User: The target is a putative endonuclease from Algoriphagus, possibly just one domain of it, and the binder is a nanobody.

Target: MDEFVVYILFSPSTGKTYTGMTSDLITRFNFHNFKSTKGFTTRYRPWMVVFVEFFDSKKDALKREKELKSGKGRDWVKNYVLPNFH

Starting binder: QVQLVESGGGLVQTGGSLRLSCAASGRTFSILVVGWFRQAPGKEREFVSSIILIHGSTFYANSVKGRFTISRDNAKNTVYLQMNSLKAEDTAVYYCAAAVNKTLLLGIQEYYHYWGQGTQVTVSS

Computed backbone of the complex, before any changes:
Amino acid sequence: MDEFVVYILFSPSTGKTYTGMTSDLITRFNFHNFKSTKGFTTRYRPWMVVFVEFFDSKKDALKREKELKSGKGRDWVKNYVLPNFH
Amino acid sequence: QVQLVESGGGLVQTGGSLRLSCAASGRTFSILVVGWFRQAPGKEREFVSSIILIHGSTFYANSVKGRFTISRDNAKNTVYLQMNSLKAEDTAVYYCAAAVNKTLLLGIQEYYHYWGQGTQVTVSS
């Protein structure tokens, strides 16, 4: 079962992105976009989900999340993900 | 191999409703995401909505948010798009599409590997 999801949020109004990992994407998205009262994601609402990647292992999903948050990962997001969204 | 067949399109007046169906057959266990796209005459195909089948998580283009609802019936291998409060701007051919790879950009048609034939939705005044 591919129950773990690494995801990227994009804020069209500000150009900001957020990378996370979850086993319940709709709950986590609603938290970022509507329910949270503190933290980075509250500043740049509204968000859209632009990228998902499925894993059957939490360990692999966490590793991938870390890769996407790295310098090379951020460059990849900027150069290959974001140009598809304006 | 996955086959997708859309149905439920037609002519409807502004403010009306339609429900589209996307029936999947073949290797349906391989489908991770089903998306709806639409193409109006003279325009590029655009994302409408998607659902992640394992979680039931749903996503919508801003132009349809609050008016359209995507849902699924796993027993029937069918995804639905309930379209309410229809506008002239919603006139298009609607396509369902399935993604089978574990990596995708949800709103980008090139990440969807299987496509239906399309069903026409026409919204008149």

What is the site like?

Reply: It centres on a largely hydrophobic target strand, Met48 to Phe55, which pairs backbone to backbone with the binder's CDR3. Around it lie the target's acidic N-terminus and helices bearing Leu25, Ile26 and Val81. Numbering is sequential along each chain, not an antibody scheme. Every structure and binding outcome here is computed rather than measured.

User: What does the binder edit Leu32Lys do?

Reply: It is expected to help, and this mutant becomes the incumbent, the design that subsequent edits build on. Lysine keeps this CDR1 position's contact with target Phe54 and adds a salt bridge to target Asp2. Its long chain and charged tip plausibly suit a ring beside an acid.

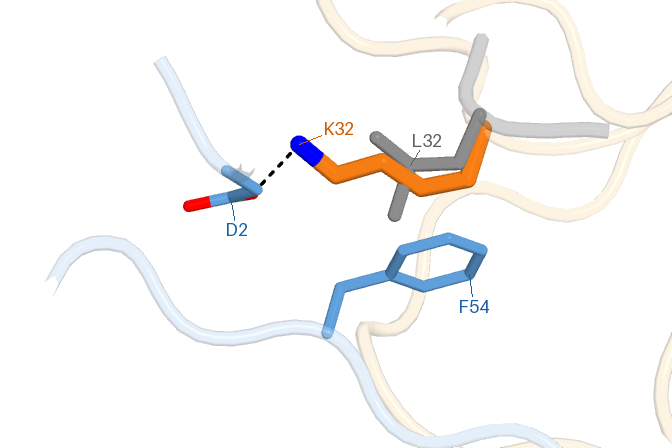
Leu32Lys beside target Asp2 and Phe54, with the old side chain gray, the new one orange and target residues blue. Only one of the repeated predictions is pictured each time, with dashes for its possible hydrogen bonds; only those that persist from model to model count as bonds in the text.

User: And Val33Ile/Ile54Leu/His55Phe/Leu105Gly?

Reply: Predicted affinity is far lower, with no reliable pose. Binder His55 hydrogen-bonds to the target's Glu3 backbone, and binder Leu105 covers target Phe51 and Val81. Glycine cannot supply that cover, though any of the edits could contribute.

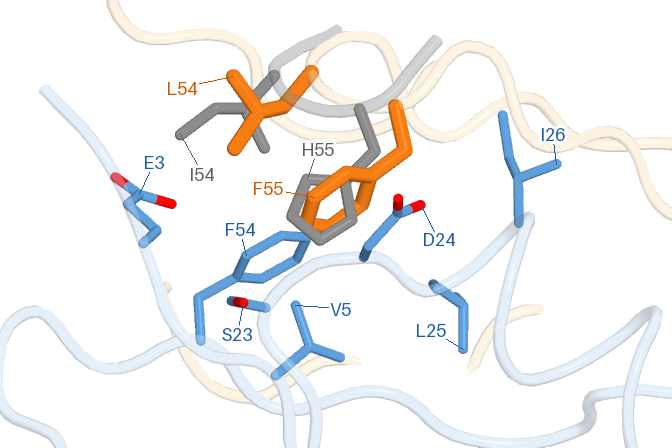
His55Phe and Ile54Leu near target Glu3, Val5 and Ser23.

User: What about Thr58Ser/Lys102Ser/Leu104Arg/Leu106Lys?

Reply: Computed binding goes down sharply, and the binder's placement is uncertain. Serine cannot keep the salt bridge to target Asp2, and charged side chains replace two leucines resting on target Val52, probably a poor match for that nonpolar surface.

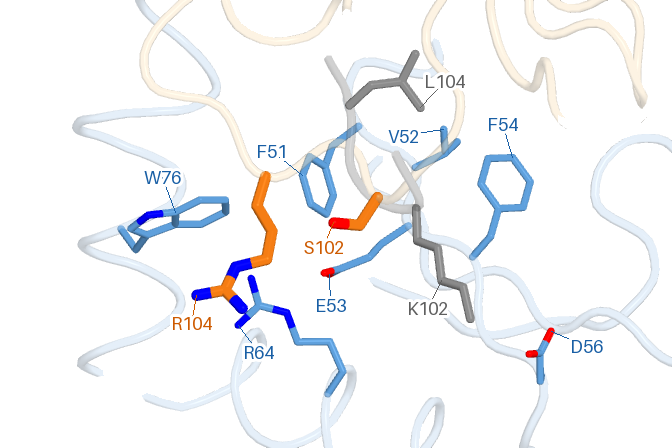
Lys102Ser and Leu104Arg along target Phe51 to Phe54.

User: How does Ile52Phe/Lys102Arg/Thr103Gly/Gly107Tyr fare?

Reply: It is predicted to bind better and becomes the incumbent. In CDR2, the larger phenylalanine reaches target Leu25 and Val52 as well as Phe54. In CDR3, arginine moves the salt bridge from target Asp2 to Glu53, whose hydrogen bond to threonine disappears. Tyrosine adds contact with target Met48 and Val49, including a hydrogen bond to the latter's backbone. Broader coverage may explain the gain, but no edit is isolated.

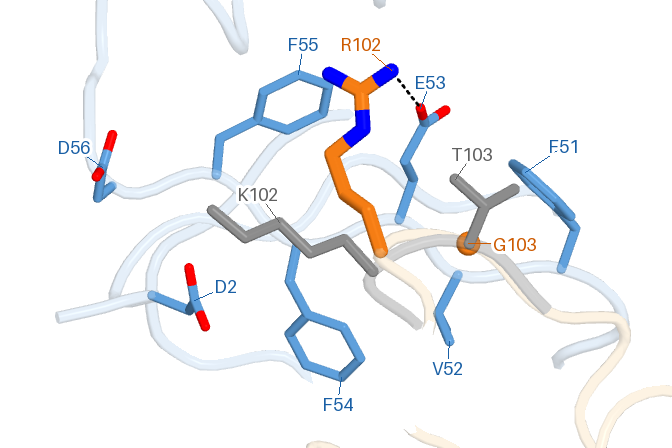
Lys102Arg and Thr103Gly near target Asp2, Glu53 and Phe54.

User: What happens with Ser57Tyr/Thr58Ile/Leu104Arg?

Reply: This is expected to hurt badly, and no dependable complex emerges. Tyrosine may crowd target Ile26, whose backbone bonds with the serine, and arginine again brings charge toward target Val52.

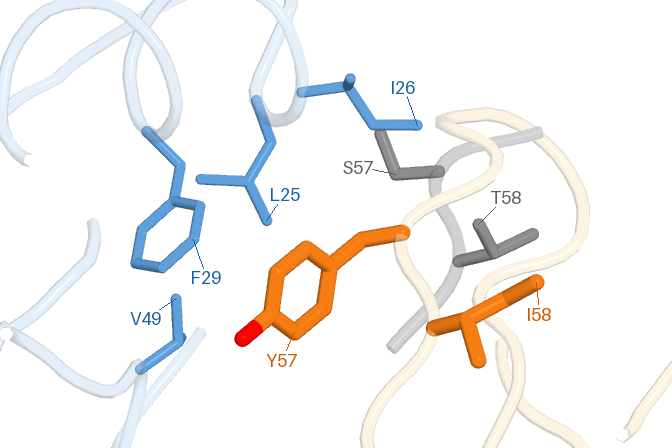
Ser57Tyr and Thr58Ile near target Leu25 and Ile26.

User: And Phe59Tyr/Gly103Met?

Reply: The mutant is predicted to bind far worse, with an unresolved pose. A hydroxyl may be unwelcome where binder Phe59 meets target Leu25 and Val49, while methionine adds bulk where glycine only grazes the target strand.

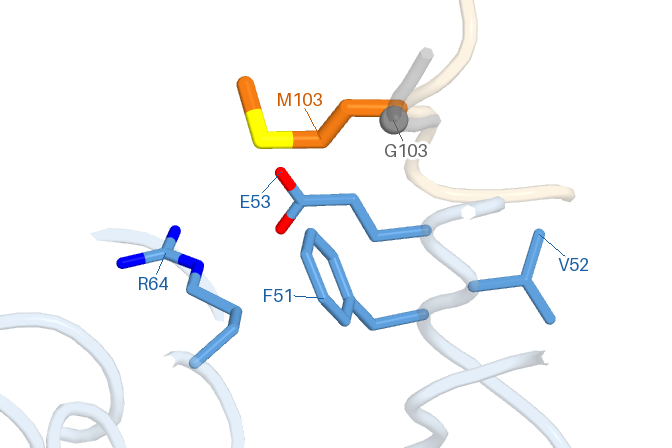
Gly103Met beside target Phe51, Val52 and Glu53.

User: What does His55Lys/Leu104Val do?

Reply: Computed binding goes up, and both edits carry forward. Position 55 trades packing against target Val5 and Ser23 for contact with Glu3 and a hydrogen bond to Ser23's backbone. Valine keeps the backbone pairing with target Val52 without leucine's packing. Elsewhere, binder Lys32 loses its salt bridge and binder Ser57 its hydrogen bond, so the contacts do not clearly explain the gain.

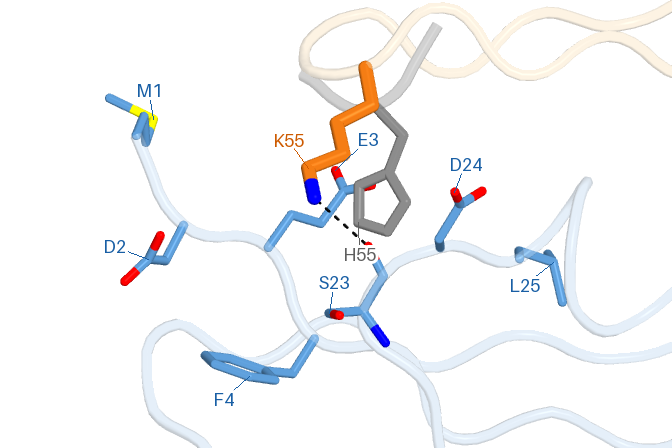
His55Lys near target Glu3 and Ser23.

User: How about Lys55Tyr/Phe59Val/Arg102His?

Reply: Predicted affinity is much lower, and the docking is unreliable. Positive charges near target Glu3 and Glu53 are removed, and valine is probably too short to replace the ring spanning target Leu25, Ile26 and Val49.

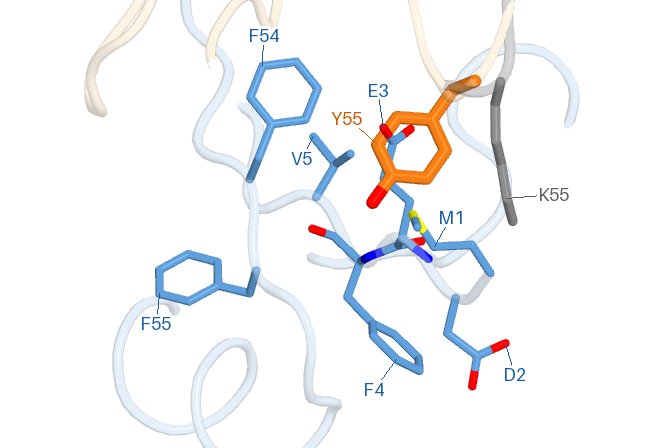
Lys55Tyr, laid onto the incumbent's pose, near target Glu3 and Val5.

User: And Lys55Leu/Leu106Met/Tyr107Ile?

Reply: Computed binding goes down steeply, and the pose shifts. Position 55 leaves target Glu3 and Ser23 for the nonpolar Ile26, Phe29 and Val49. Methionine retains the backbone bond to target Val50, but position 107 loses target Met48. Removing a polar anchor may let CDR2 slide.

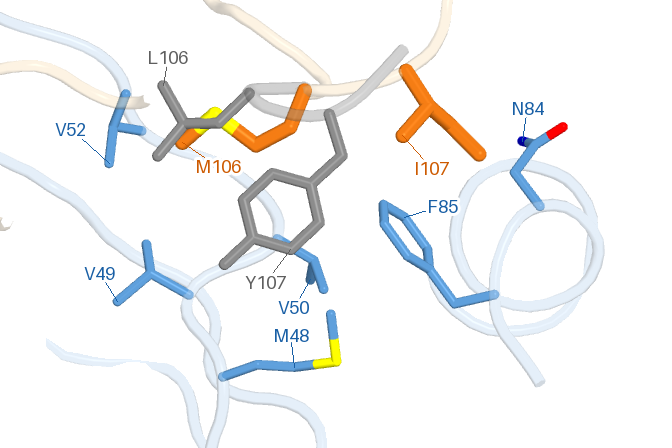
Leu106Met and Tyr107Ile near target Met48, Val50 and Phe85.

User: What about Leu106Phe alone?

Reply: It is expected to hurt greatly. The ring still touches target Val49 and Val52, but the backbone hydrogen bond to target Val50 is gone. The extra bulk probably pries the paired strands apart.

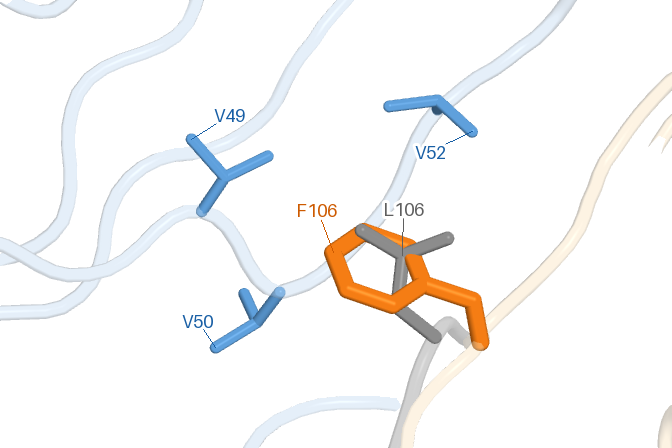
Leu106Phe against target Val49, Val50 and Val52.

User: How does Ile54Tyr/Ile108Leu fare?

Reply: It is predicted to bind worse. Tyrosine exchanges packing against target Met1 for a hydrogen bond to its backbone, while position 108 keeps target Asn84 but loses Phe85. The lost nonpolar contact may outweigh the new bond.

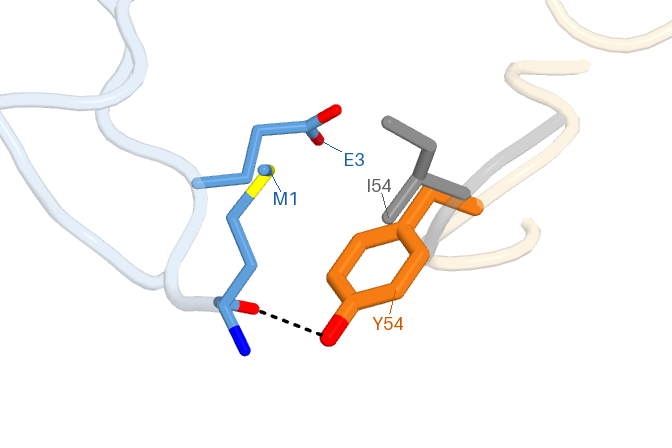
Ile54Tyr beside target Met1 and Glu3.

User: And Lys32Leu/Phe52Ile/Tyr107Gly?

Reply: Predicted affinity is far lower, with no trustworthy pose. These reversions remove a charge near the target's acidic N-terminus, one ring touching target Leu25, Val52 and Phe54, and another touching target Met48 and Phe85. Together they likely surrender too much surface.

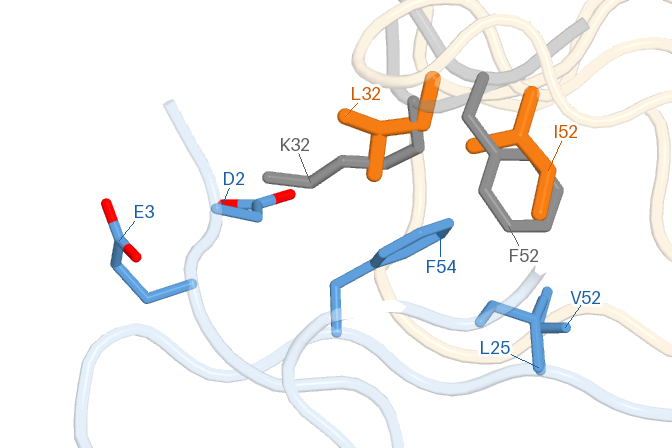
Phe52Ile and Lys32Leu near target Leu25, Val52 and Phe54.

User: What happens with Ile54Arg/Ser57Ala/Tyr107Gln?

Reply: Predicted affinity is higher, making this the incumbent. Where isoleucine offers only packing, arginine forms salt bridges with target Glu3 and Asp56 and bonds to the backbone of target Met1. Alanine stays against target Ile26. Glutamine keeps target Met48 and Phe85, adding Val50 and a hydrogen bond to Val49's backbone. Charge pairing is a plausible contributor, though the edits act together.

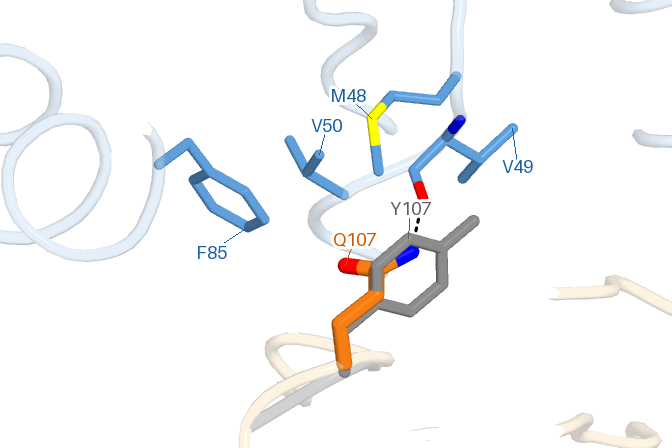
Tyr107Gln among target Met48, Val49, Val50 and Phe85.

User: How about Gly103Ser/Leu105Arg/Gln107Arg?

Reply: Computed binding goes down a long way, despite new hydrogen bonds from serine to target Glu53 and from binder Arg105 to the backbone of target Tyr80 and Val81. Position 107 loses its bond to target Val49, and placing charge against target Phe51 and Val81 may cost more than the new bonds return.

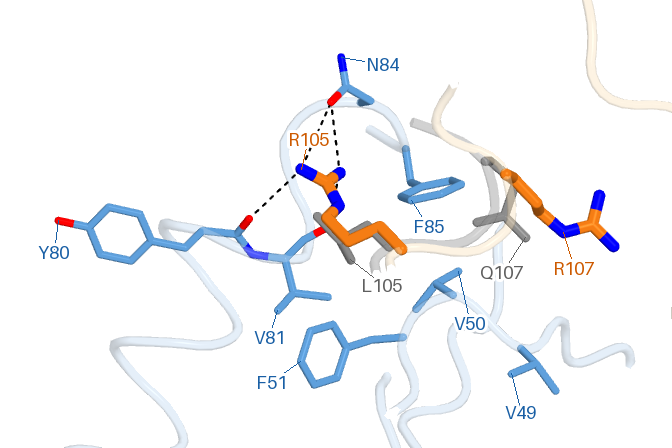
Leu105Arg and Gln107Arg near target Phe51, Val81 and Phe85.

User: And Phe52Ile/Arg54Lys?

Reply: Predicted affinity is about the same, so the incumbent stays. Isoleucine touches target Phe54 but not Leu25 or Val52, and lysine keeps the bond to target Met1 without either salt bridge. The contacts do not explain why these losses cost so little.

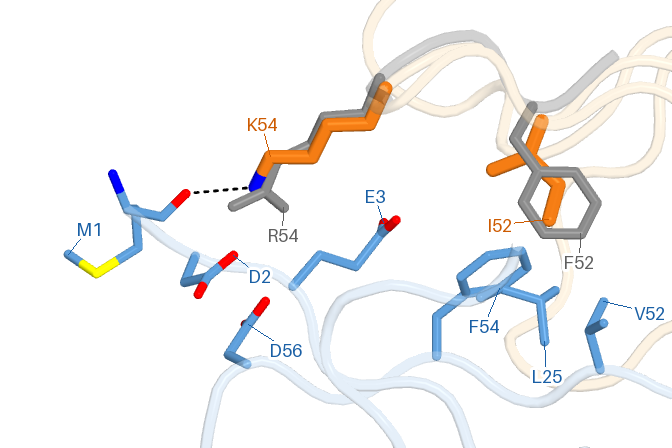
Arg54Lys and Phe52Ile near target Glu3, Phe54 and Asp56.

User: What does Gln107Tyr/Tyr111Ser do?

Reply: Computed binding is essentially unchanged, and neither edit is kept. Tyrosine reproduces glutamine's contacts, including the bond to target Val49, and position 111 has no consistent target contact either way.

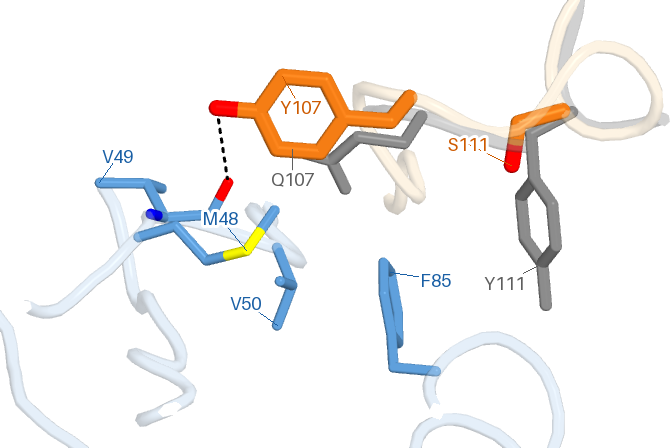
Gln107Tyr and Tyr111Ser with target Met48, Val49 and Phe85.

User: What about Val33Tyr/Arg102Trp/Val104Tyr/Gln107Val?

Reply: This mutant is predicted to bind much worse and cannot be placed with confidence. Three large rings may crowd the target strand. Tryptophan also cannot form the salt bridge to target Glu53, nor valine a side-chain hydrogen bond to target Val49.

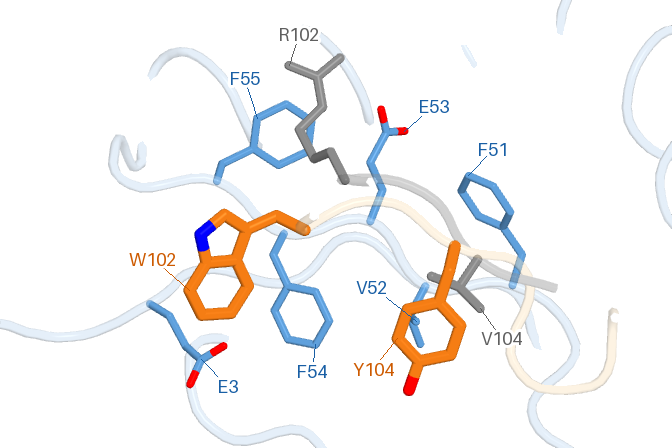
Arg102Trp and Val104Tyr along target Val52, Glu53 and Phe54.

User: And Lys32Arg/Phe59Tyr/Leu105Asp/Ile108Leu?

Reply: It is expected to hurt severely, leaving the pose in doubt. Aspartate seems ill suited to target Phe51 and Val81, but Phe59Tyr and Ile108Leu each appear in another unfavorable mutant, so the cause remains open.

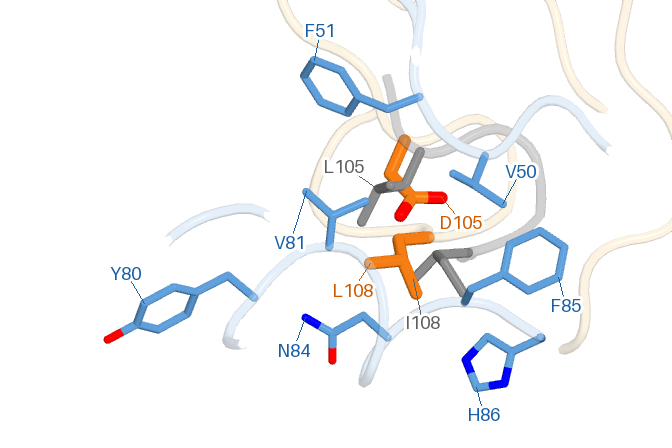
Leu105Asp and Ile108Leu near target Phe51, Val81 and Phe85.

User: How does Val33Ile/Lys55Tyr/Gly103Leu fare?

Reply: Predicted affinity is far lower. Isoleucine still meets target Phe54, but tyrosine drops the bond to target Ser23. Leucine settles against target Phe51 and Glu53, perhaps displacing binder Arg102, which loses its packing against that glutamate. Binder Arg54 also loses its salt bridge to target Asp56.

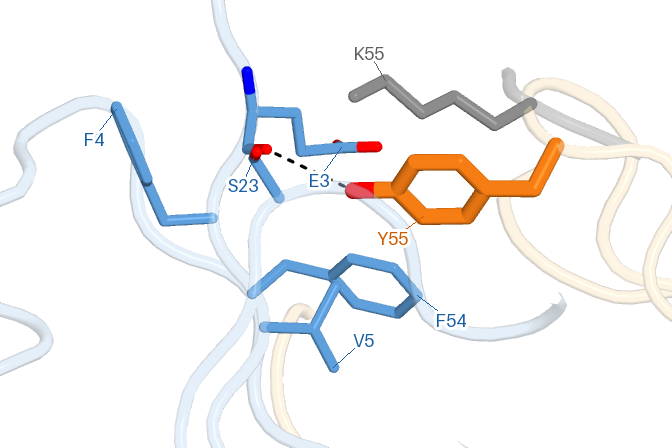
Lys55Tyr near target Glu3, Val5 and Ser23.

User: Which design comes out best overall?

Reply: The incumbent carrying Leu32Lys/Ile52Phe/Ile54Arg/His55Lys/Ser57Ala/Lys102Arg/Thr103Gly/Leu104Val/Gly107Gln. It is predicted to bind far better than the start, with a confidently modelled interface.

Final binder: QVQLVESGGGLVQTGGSLRLSCAASGRTFSIKVVGWFRQAPGKEREFVSSIFLRKGATFYANSVKGRFTISRDNAKNTVYLQMNSLKAEDTAVYYCAAAVNRGVLLQIQEYYHYWGQGTQVTVSS

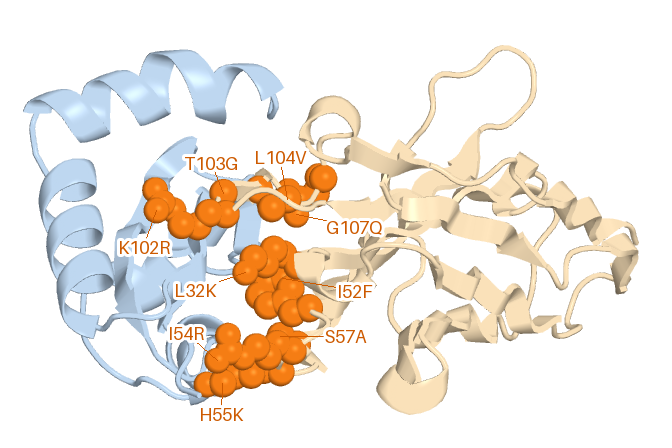
The final complex, with the target pale blue, the binder pale orange and side chains that differ from the start as orange spheres.

User: What does this target want from a binder?

Reply: The predictions favor a CDR3 whose positions 102, 104 and 106 pair with the backbone of target Phe54, Val52 and Val50. Aliphatic side chains suit binder positions 104, 105, 106 and 108, with glycine at 103 and a hydrogen-bond donor, glutamine or tyrosine, at 107. Binder Phe59 covers the nonpolar patch around target Leu25, joined by Phe52, which appears more replaceable. Basic residues at binder positions 32, 54, 55 and 102 complement the target's acidic rim.

The clearest thing to avoid is phenylalanine at 106. With less certainty, because those edits come in groups, the predictions also disfavor charge at 104 to 106, bulk at 103, hydrophobic replacements for binder Lys55 and changes to binder Phe59.